The starting design was an 85-residue helical minibinder, modelled with its third and fourth helices lying against peptidyl-tRNA hydrolase. All structures and binding effects described here were predicted by computation, and none was measured in a lab.

Target sequence: MKQAIVARADLGMGRGKLAAQVAHASLSAYEDTDSQTRKRWKGEGQKKVVLKANGESELFQLADKAERAGIPHAIIRDAGHTQLDPGTVTALAVGPADDESVDRVTGDLSLY

Starting binder: QSIAQRRVGLTKKQVAKLRVLLREFLKKYNGEITPENAAEFIIDAVDDGILTPKEAHGLYSVMDEVVDEEPGISVADFITKVLYQ

Modelled complex:
């Protein structure tokens, strides 16, 4: 099992900002995940991959794929304290789910 | 008082437990905290009952503020700052 977190590389987020957005998306999708899937993913080591997207539209397209596949997911928006305009879409988490299911949504994306 | 206590309203006991968990994570990952295992840290804190989901989301908001003040800060250093300063 794995979770894929897709982050906007085009925003030029610094390392700390990226980590905050990744963690926020990961937890938000986890909160939408059933208890059996949570246990299985954690028992397997909570595998995560962080992938690149190049725009907001790509994140929404991937979220739509996850929704149609019935996979837990969450889009997050920046609160607007800092480097980004308020409400900027920064990341999407897909899963946790079976590797094959997650790959059907995000498998073509490059590692961040 | 730490940033976590002042800004998120975490108790002294909660922060002490998070510091223990952080030391375990730093040992596990040889001091290399990536975005992936930083996310693991927060999920484990929620699942272990150290944080509520609301408190975890509050902690993310504070982390965003800290990162803005120090854009070049490492992931490990900003987690440590929030829990110890």
């Amino acid at each position: 099992m794995k979770q894929a977190i897709v982050a906007r590389a085009d925003l030029g987020m610094g390392r700390g900002k990226l980590a905050a957005q990744v963690a926020h998306a990961s937890l938000s999708a986890y909160e939408d995940t059933d208890s059996q899937t949570r246990k299985r993913w954690k028992g397997e080591g909570q595998k995560k991959v962080v992938l690149k997207a190049n725009g907001e539209s790509e994140l929404f397209q991937l979220a739509d794929k996850a929704e149609r596949a019935g996979i837990p997911h969450a889009i997050i928006r920046d609160a607007g304290h800092t480097q980004l305009d308020p409400g900027t879409v920064t990341a999407l988490a897909v899963g946790p789910a079976d590797d094959e299911s997650v790959d059907r949504v995000t498998g073509d994306l490059s590692l961040y | 008082q730490s940033i976590a206590q002042r800004r998120v309203g975490l108790t002294k006991k909660q922060v002490a437990k998070l510091r223990v968990l952080l030391r375990e994570f730093l040992k596990k990952y040889n001091g290399e905290i990536t975005p992936e295992n930083a996310a693991e840290f927060i999920i484990d804190a929620v699942d272990d009952g150290i944080l509520t989901p609301k408190e975890a989301h509050g902690l993310y908001s504070v982390m965003d503020e800290v990162v803005d003040e120090e854009p070049g800060i490492s992931v490990a250093d900003f987690i440590t700052k929030v829990l110890y300063q």

On the binder's third helix, Pro35, Ala39 and Ile43 covered a largely nonpolar stretch of the target, including Leu18, Ala23 and Leu27, while Asp44 and Asp47 paired with target Lys42. The fourth helix set Tyr60 against target His24, then ran toward a more polar patch around target Lys17 and Gln21. Each round edited the parent sequence, meaning the best design up to that point.

Round 1 tried Ile43Gln/Tyr60Arg, and predicted binding dropped sharply. Binder Ile43 had nestled among target Ser26, Leu27, Tyr30 and Trp41, while Tyr60 had covered target Ala23, His24 and Leu27. The variant could not be placed reliably on the target. Putting polar groups at both packing sites probably disrupted the interface, though their effects could not be separated.

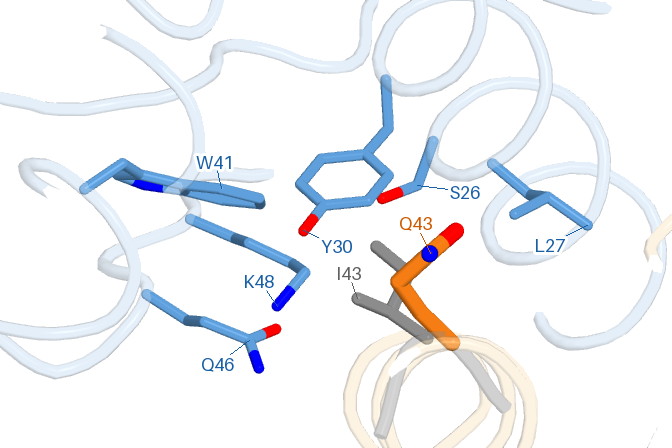
Ile43Gln laid onto the parent's pose near target Leu27, Tyr30 and Trp41, with the old side chain gray, the new one orange and target residues blue. Dashes in these pictures mark polar contacts in a single prediction; the description keeps to bonds found in a majority of the models.

With Lys12Glu/Val67Ala in round 2, the modelled association seemed to improve. Binder position 12, on the second helix, made no lasting contact in either form. On the fourth helix, Ala67 kept valine's contact with target Lys17 but let go of Gly16. Binder Asp68 gained a salt bridge to that lysine, and binder Phe78 reached target Ala20, so the smaller side chain may have let its neighbors settle closer. The variant became the parent sequence.

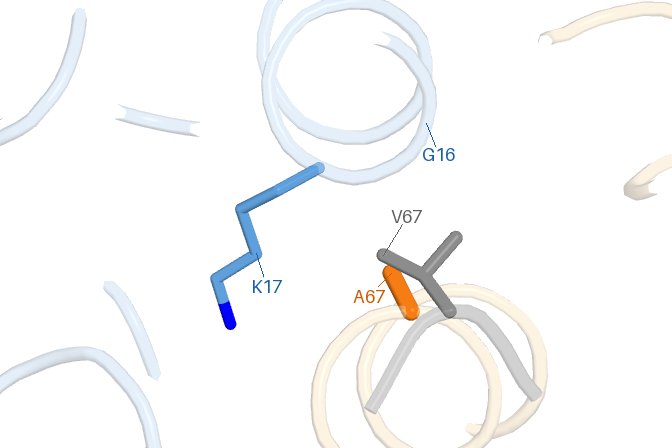
Val67Ala beside target Gly16 and Lys17.

In round 3, the binder bearing Asp64Ser/Asp68Glu was predicted to perform much like the parent sequence. Ser64 kept a hydrogen bond to target Gln21, giving up both a salt bridge to Lys17 and a like-charge encounter with Asp78. The binder's longer Glu68 still paired with target Lys17 and also reached Gln83, but binder Phe78 left target Ala20. Gains and losses may have cancelled, and neither edit was kept.

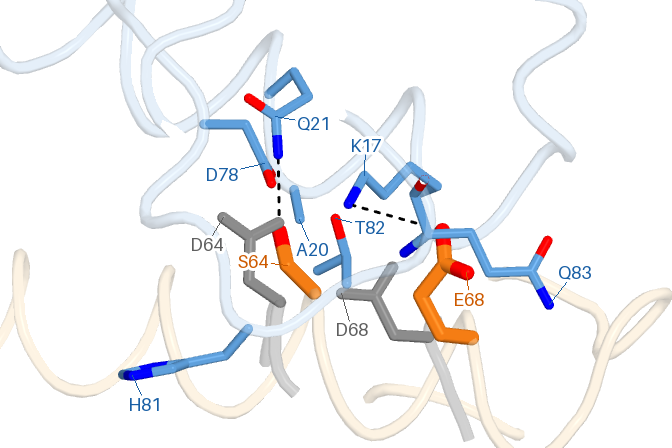
Asp64Ser and Asp68Glu near target Lys17, Gln21, Asp78 and Gln83.

The bottom line on round 4's Ile43Ala/Ala67Val was much poorer predicted binding. No dependable bound arrangement emerged. Since Val67 merely restored the binder's starting residue, suspicion fell mainly on Ala43, whose methyl group was probably too small to fill the space among target Leu27, Tyr30 and Trp41.

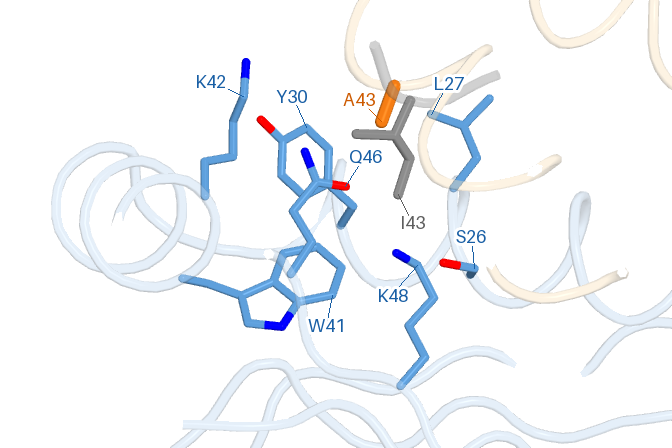
Ile43Ala among target Ser26, Leu27, Tyr30 and Trp41.

Ala39Ser/Tyr60Arg, in round 5, was computed to be highly unfavorable for binding. Binder Ala39 had rested against target Ala23 and Lys48, and Tyr60 had hydrogen-bonded to the backbone of that same target alanine. The variant sat differently, with both new side chains engaging target Glu67. Its new salt bridge apparently could not make up for the original packing.

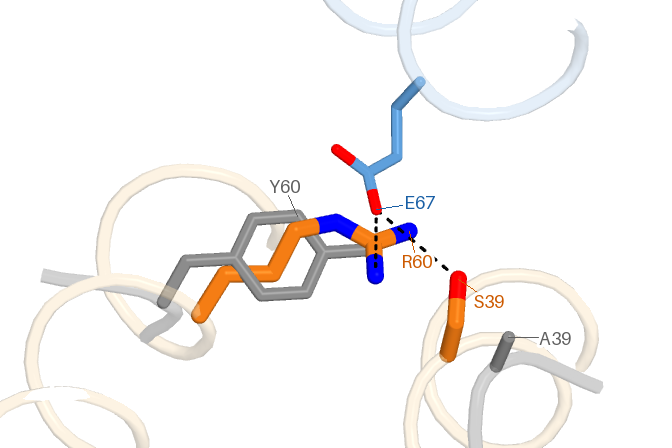
Ala39Ser and Tyr60Arg near target Glu67, with the parent binder laid onto the variant's pose.

In round 6, the Asp64Ser/Ala67Gly variant's predicted affinity rose above that of the parent sequence. Ser64 hydrogen-bonded to target Lys17, Gln21 and Asp78, turning a likely repulsion between acids into a polar contact. Gly67 only grazed target Gly16 and Lys17, and the backbone of binder Gly72 gained a hydrogen bond to target Arg15. The same serine had brought no net gain in round 3, so the glycine or the combination may have mattered. Both edits were carried forward.

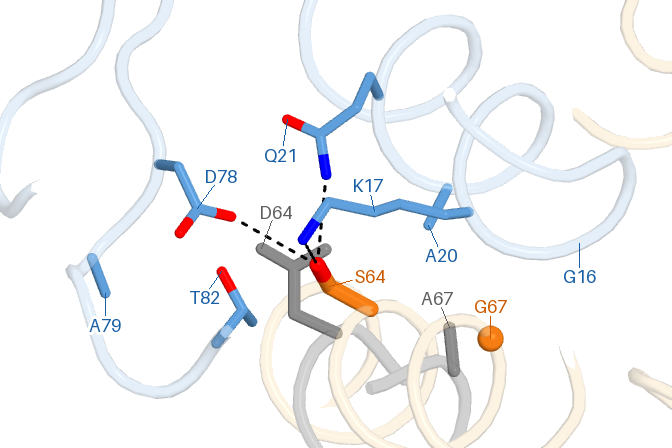
Asp64Ser and Ala67Gly near target Gly16, Lys17, Gln21 and Asp78.

Given Asp47Trp/Asp68Tyr in round 7, modelled binding fell steeply. The binder's aspartates had formed salt bridges with target Lys42 and Lys17, respectively. Trp47 instead lay against target Arg38, Lys39 and Lys42, and Tyr68 against target Thr82 and Gln83. Binder Tyr60 also lost its hold on target Ala23's backbone and on Leu27. Aromatic bulk seemed a poor substitute for charge pairing here.

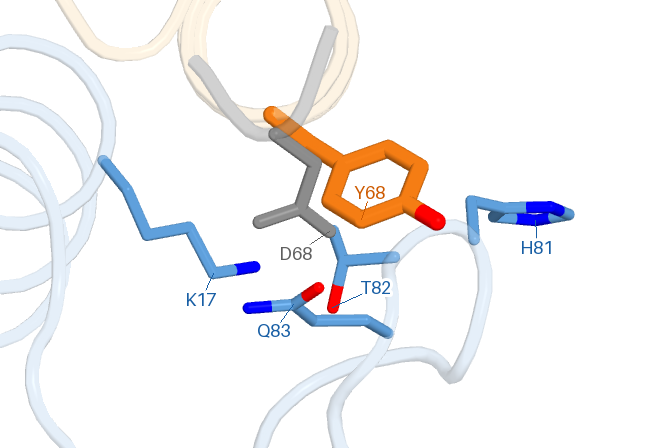
Asp68Tyr near target Lys17, Thr82 and Gln83.

With Asp44Ala/Pro71Ser in round 8, the computed association seemed to deteriorate. Alanine could offer neither Asp44's salt bridge to target Lys42 nor its hydrogen bond to Gln46. In a binder loop, Ser71 lost proline's faint contact with target Gly14 and Arg15. The missing acid looked the likelier cause, although contacts with target Thr82 and Ala20 also slipped elsewhere.

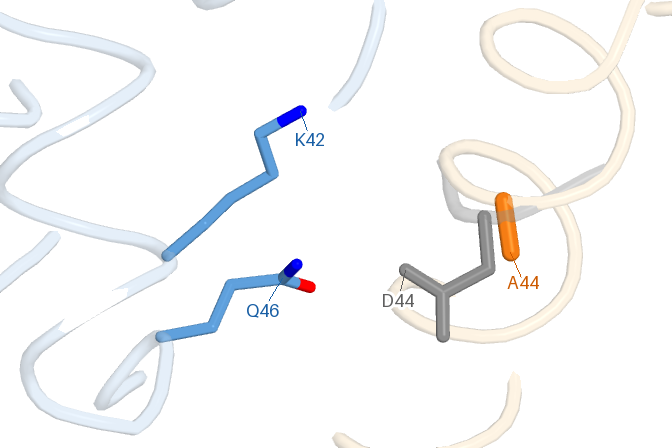
Asp44Ala beside target Lys42 and Gln46.

Round 9's binder, bearing Asp47Ile/Ala56Trp, underperformed the parent sequence in the predictions. Ile47 still touched target Tyr30 and Lys42, but without the hydrogen bond or salt bridge. On the fourth helix, Trp56 spread across target Ala23, His24 and Leu27, where alanine had hardly made contact. It hydrogen-bonded to target His24 while binder His57 lost its own bond there, so the large ring may have competed with existing interactions.

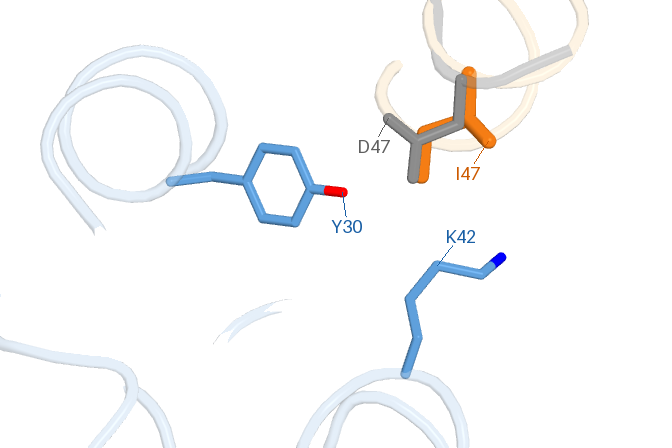
Asp47Ile beside target Tyr30 and Lys42.

For Asp44Asn/Met63Tyr in round 10, the upshot was poorer predicted binding. Binder position 63 only brushed target Ala20 with either side chain. Asn44 preserved the hydrogen bond to target Gln46 but lost the salt bridge to Lys42. Because asparagine is close to aspartate in shape, this suggested that the charge itself was useful.

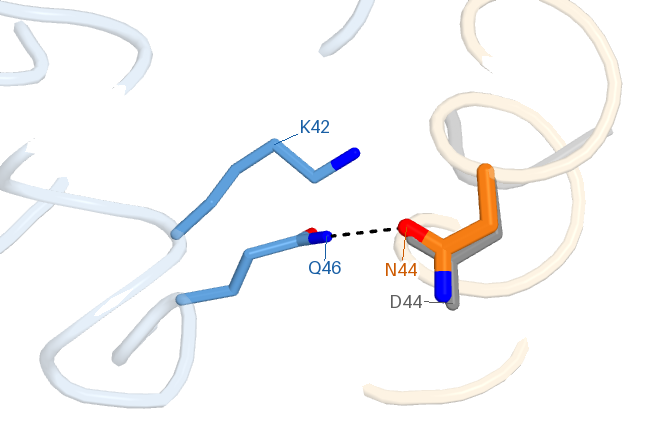
Asp44Asn beside target Lys42 and Gln46.

Asp44Gln/Val75Gln was unfavorable for modelled binding in round 11. Gln44 held on to neither target Lys42 nor Gln46. On the binder's fifth helix, Gln75 hydrogen-bonded to the backbone of target Arg15 but gave up valine's packing against Ala19. The result again fitted a preference for an acid at binder position 44, without isolating it.

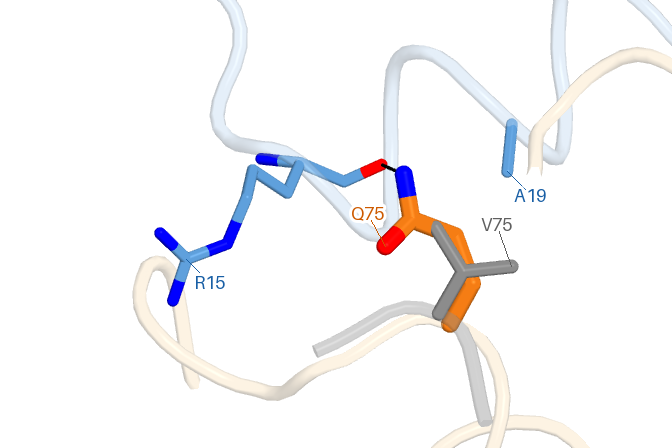
Val75Gln near target Arg15 and Ala19.

In round 12, the Ile43Lys/Ile73Glu variant's expected affinity sank far below that of the parent sequence. Lys43 reached target Tyr30, Trp41 and Gln46 but no longer Ser26 or Leu27. Glu73, in the binder's loop, merely skimmed target Arg15, and neighboring Gly72 lost its backbone bond to that arginine. Placing a charge in a largely nonpolar hollow was plausibly the greater cost.

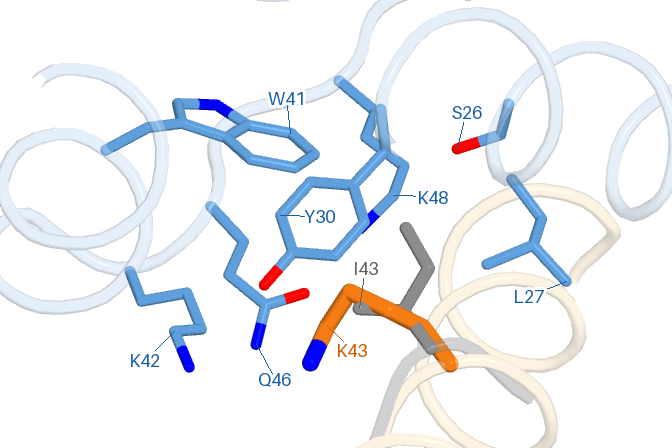
Ile43Lys among target Leu27, Tyr30, Trp41 and Gln46.

Round 13 brought His57Glu/Pro71Ile, and predicted binding dropped. Binder His57 had both leaned on and hydrogen-bonded to target His24, whereas neither Glu57 nor the loop's Ile71 found a stable partner. Binder Tyr60 also lost its bond to target Ala23 and its contact with Leu27, hinting that this part of the fourth helix had loosened.

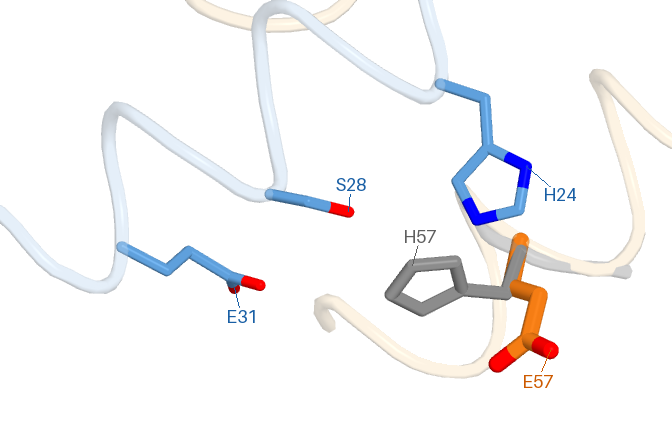
His57Glu near target His24, Ser28 and Glu31.

With Ser64Phe/Asp68Gln in round 14, the modelled association appeared to weaken. Phe64 lay against target Lys17, Gln21 and Thr82, but its ring could not reproduce serine's hydrogen bonds. Gln68 stayed beside target Lys17 and Thr82 without aspartate's salt bridge or hydrogen bond. Simply covering this polar patch was apparently worth less than supplying it with bonding partners.

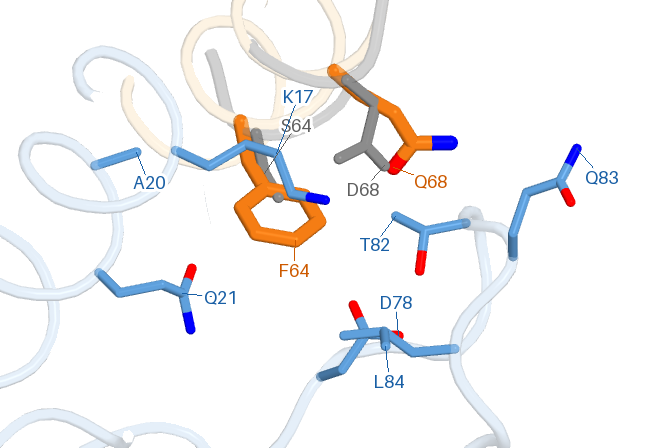
Ser64Phe and Asp68Gln near target Lys17, Gln21, Asp78 and Thr82.

The binder bearing Pro35Asn/Asp68Gln, in round 15, was predicted to trail the parent sequence by a wide margin. Asn35 retained proline's contacts with target Leu18, Ala19 and Val22, even adding a hydrogen bond to Ala19's backbone. Gln68 left target Lys17 and bonded to Gln83. The contacts did not fully explain so large a fall, though proline's rigid, nonpolar ring may suit its site better than an amide.

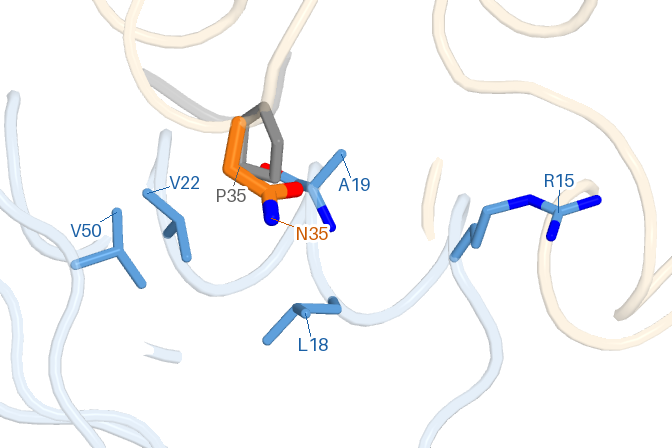
Pro35Asn against target Leu18, Ala19 and Val22.

In round 16, Tyr60Ile/Phe78Leu was favorable for computed binding. Ile60 gave up tyrosine's hydrogen bond and its contact with target Leu27, fitting against Ala20, Ala23 and His24. On the fifth helix, Leu78 kept target Gly16 but released Ala20. Binder His57 now reached target Leu27 and binder Ser61 hydrogen-bonded to target His24, although binder Val46 and Gly72 lost contacts. Smaller hydrophobic side chains may have allowed a snugger fit, and the variant became the parent sequence.

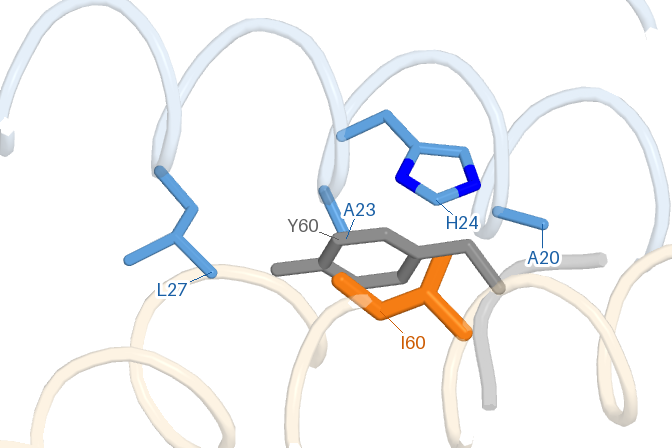
Tyr60Ile near target Ala20, Ala23, His24 and Leu27.

The verdict on Ile42Glu/Ala56Leu in round 17 was far poorer predicted binding. Binder Ile42 had only grazed target Ala23 and Leu27, and Glu42 still grazed the former, while Leu56 made fuller contact with target Leu27. These modest changes did not explain the result. One possibility is that a charge at position 42 disturbed the binder's own packing.

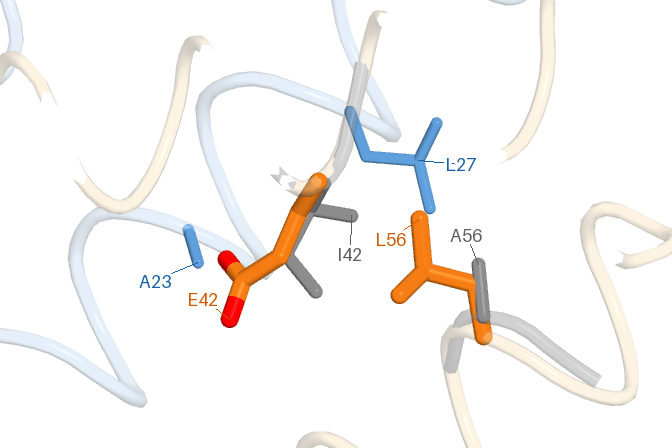
Ile42Glu and Ala56Leu near target Ala23 and Leu27.

In round 18, the Glu40His/Ile43Leu variant's modelled affinity stayed roughly level with that of the parent sequence. Leu43 retained target Leu27, Tyr30 and Trp41 while losing Ser26 and Gln46, suggesting that a similarly sized hydrophobe could serve there. His40 added a hydrogen bond to target Gln46, perhaps offsetting the lost salt bridge between binder Asp44 and target Lys42. The edits were not kept.

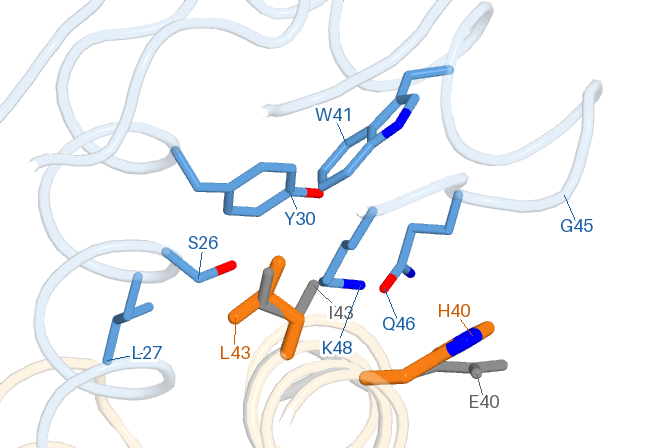
Glu40His and Ile43Leu near target Leu27, Tyr30, Trp41 and Gln46.

Given Asp47Thr/Val75Ser in round 19, predicted binding held about steady. Thr47 replaced the salt bridge to target Lys42 with a hydrogen bond and left Tyr30, while Ser75 only skimmed target Arg15, Gly16 and Ala19. Binder Ile43 and His57 lost some contacts, but fresh packing by binder Ala39, Ile60 and Met63 may have compensated. The parent sequence was unchanged.

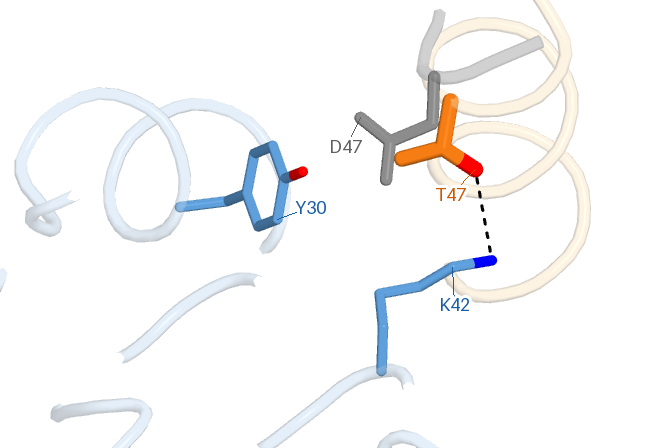
Asp47Thr beside target Tyr30 and Lys42.

The best design overall came from round 16 and carried Lys12Glu/Tyr60Ile/Asp64Ser/Val67Gly/Phe78Leu relative to the start. It was predicted to bind far better than the starting design, with a confidently modelled interface.

Final binder: QSIAQRRVGLTEKQVAKLRVLLREFLKKYNGEITPENAAEFIIDAVDDGILTPKEAHGLISVMSEVGDEEPGISVADLITKVLYQ

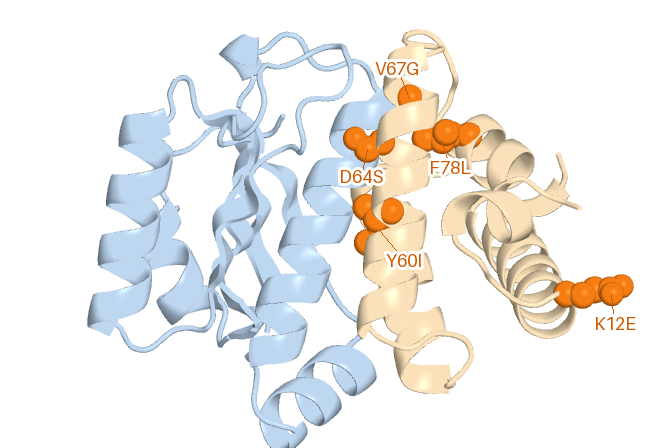
The final complex, with the target pale blue, the binder pale orange and side chains that differ from the start shown as orange spheres.

Because edits came in pairs, this target's preferences at single positions remain inferences. The predictions favored a nonpolar center: binder Pro35 against target Leu18, Ala19 and Val22, Ala39 against target Ala23, and isoleucine or leucine at binder position 43 against target Leu27, Tyr30 and Trp41. Isoleucine at binder position 60, together with leucine at 78, did better than the original aromatic pair.

Around that center, they favored matched polar partners: binder Asp44 for target Lys42 and Gln46, binder His57 for target His24, and an acid at binder position 68 for target Lys17. Binder position 47 suited aspartate, with threonine tolerated in one pairing. Near target Lys17, small residues fared best, with a hydrogen-bonding serine at binder position 64 and glycine at 67.

The predictions argued against variants with a polar or tiny residue at binder position 43, arginine at 60, asparagine at 35 or glutamate at 42. They also disfavored those that removed the acid at 44 or 68, enlarged position 56, or put bulky hydrophobes in place of the polar contacts at 47 and 64.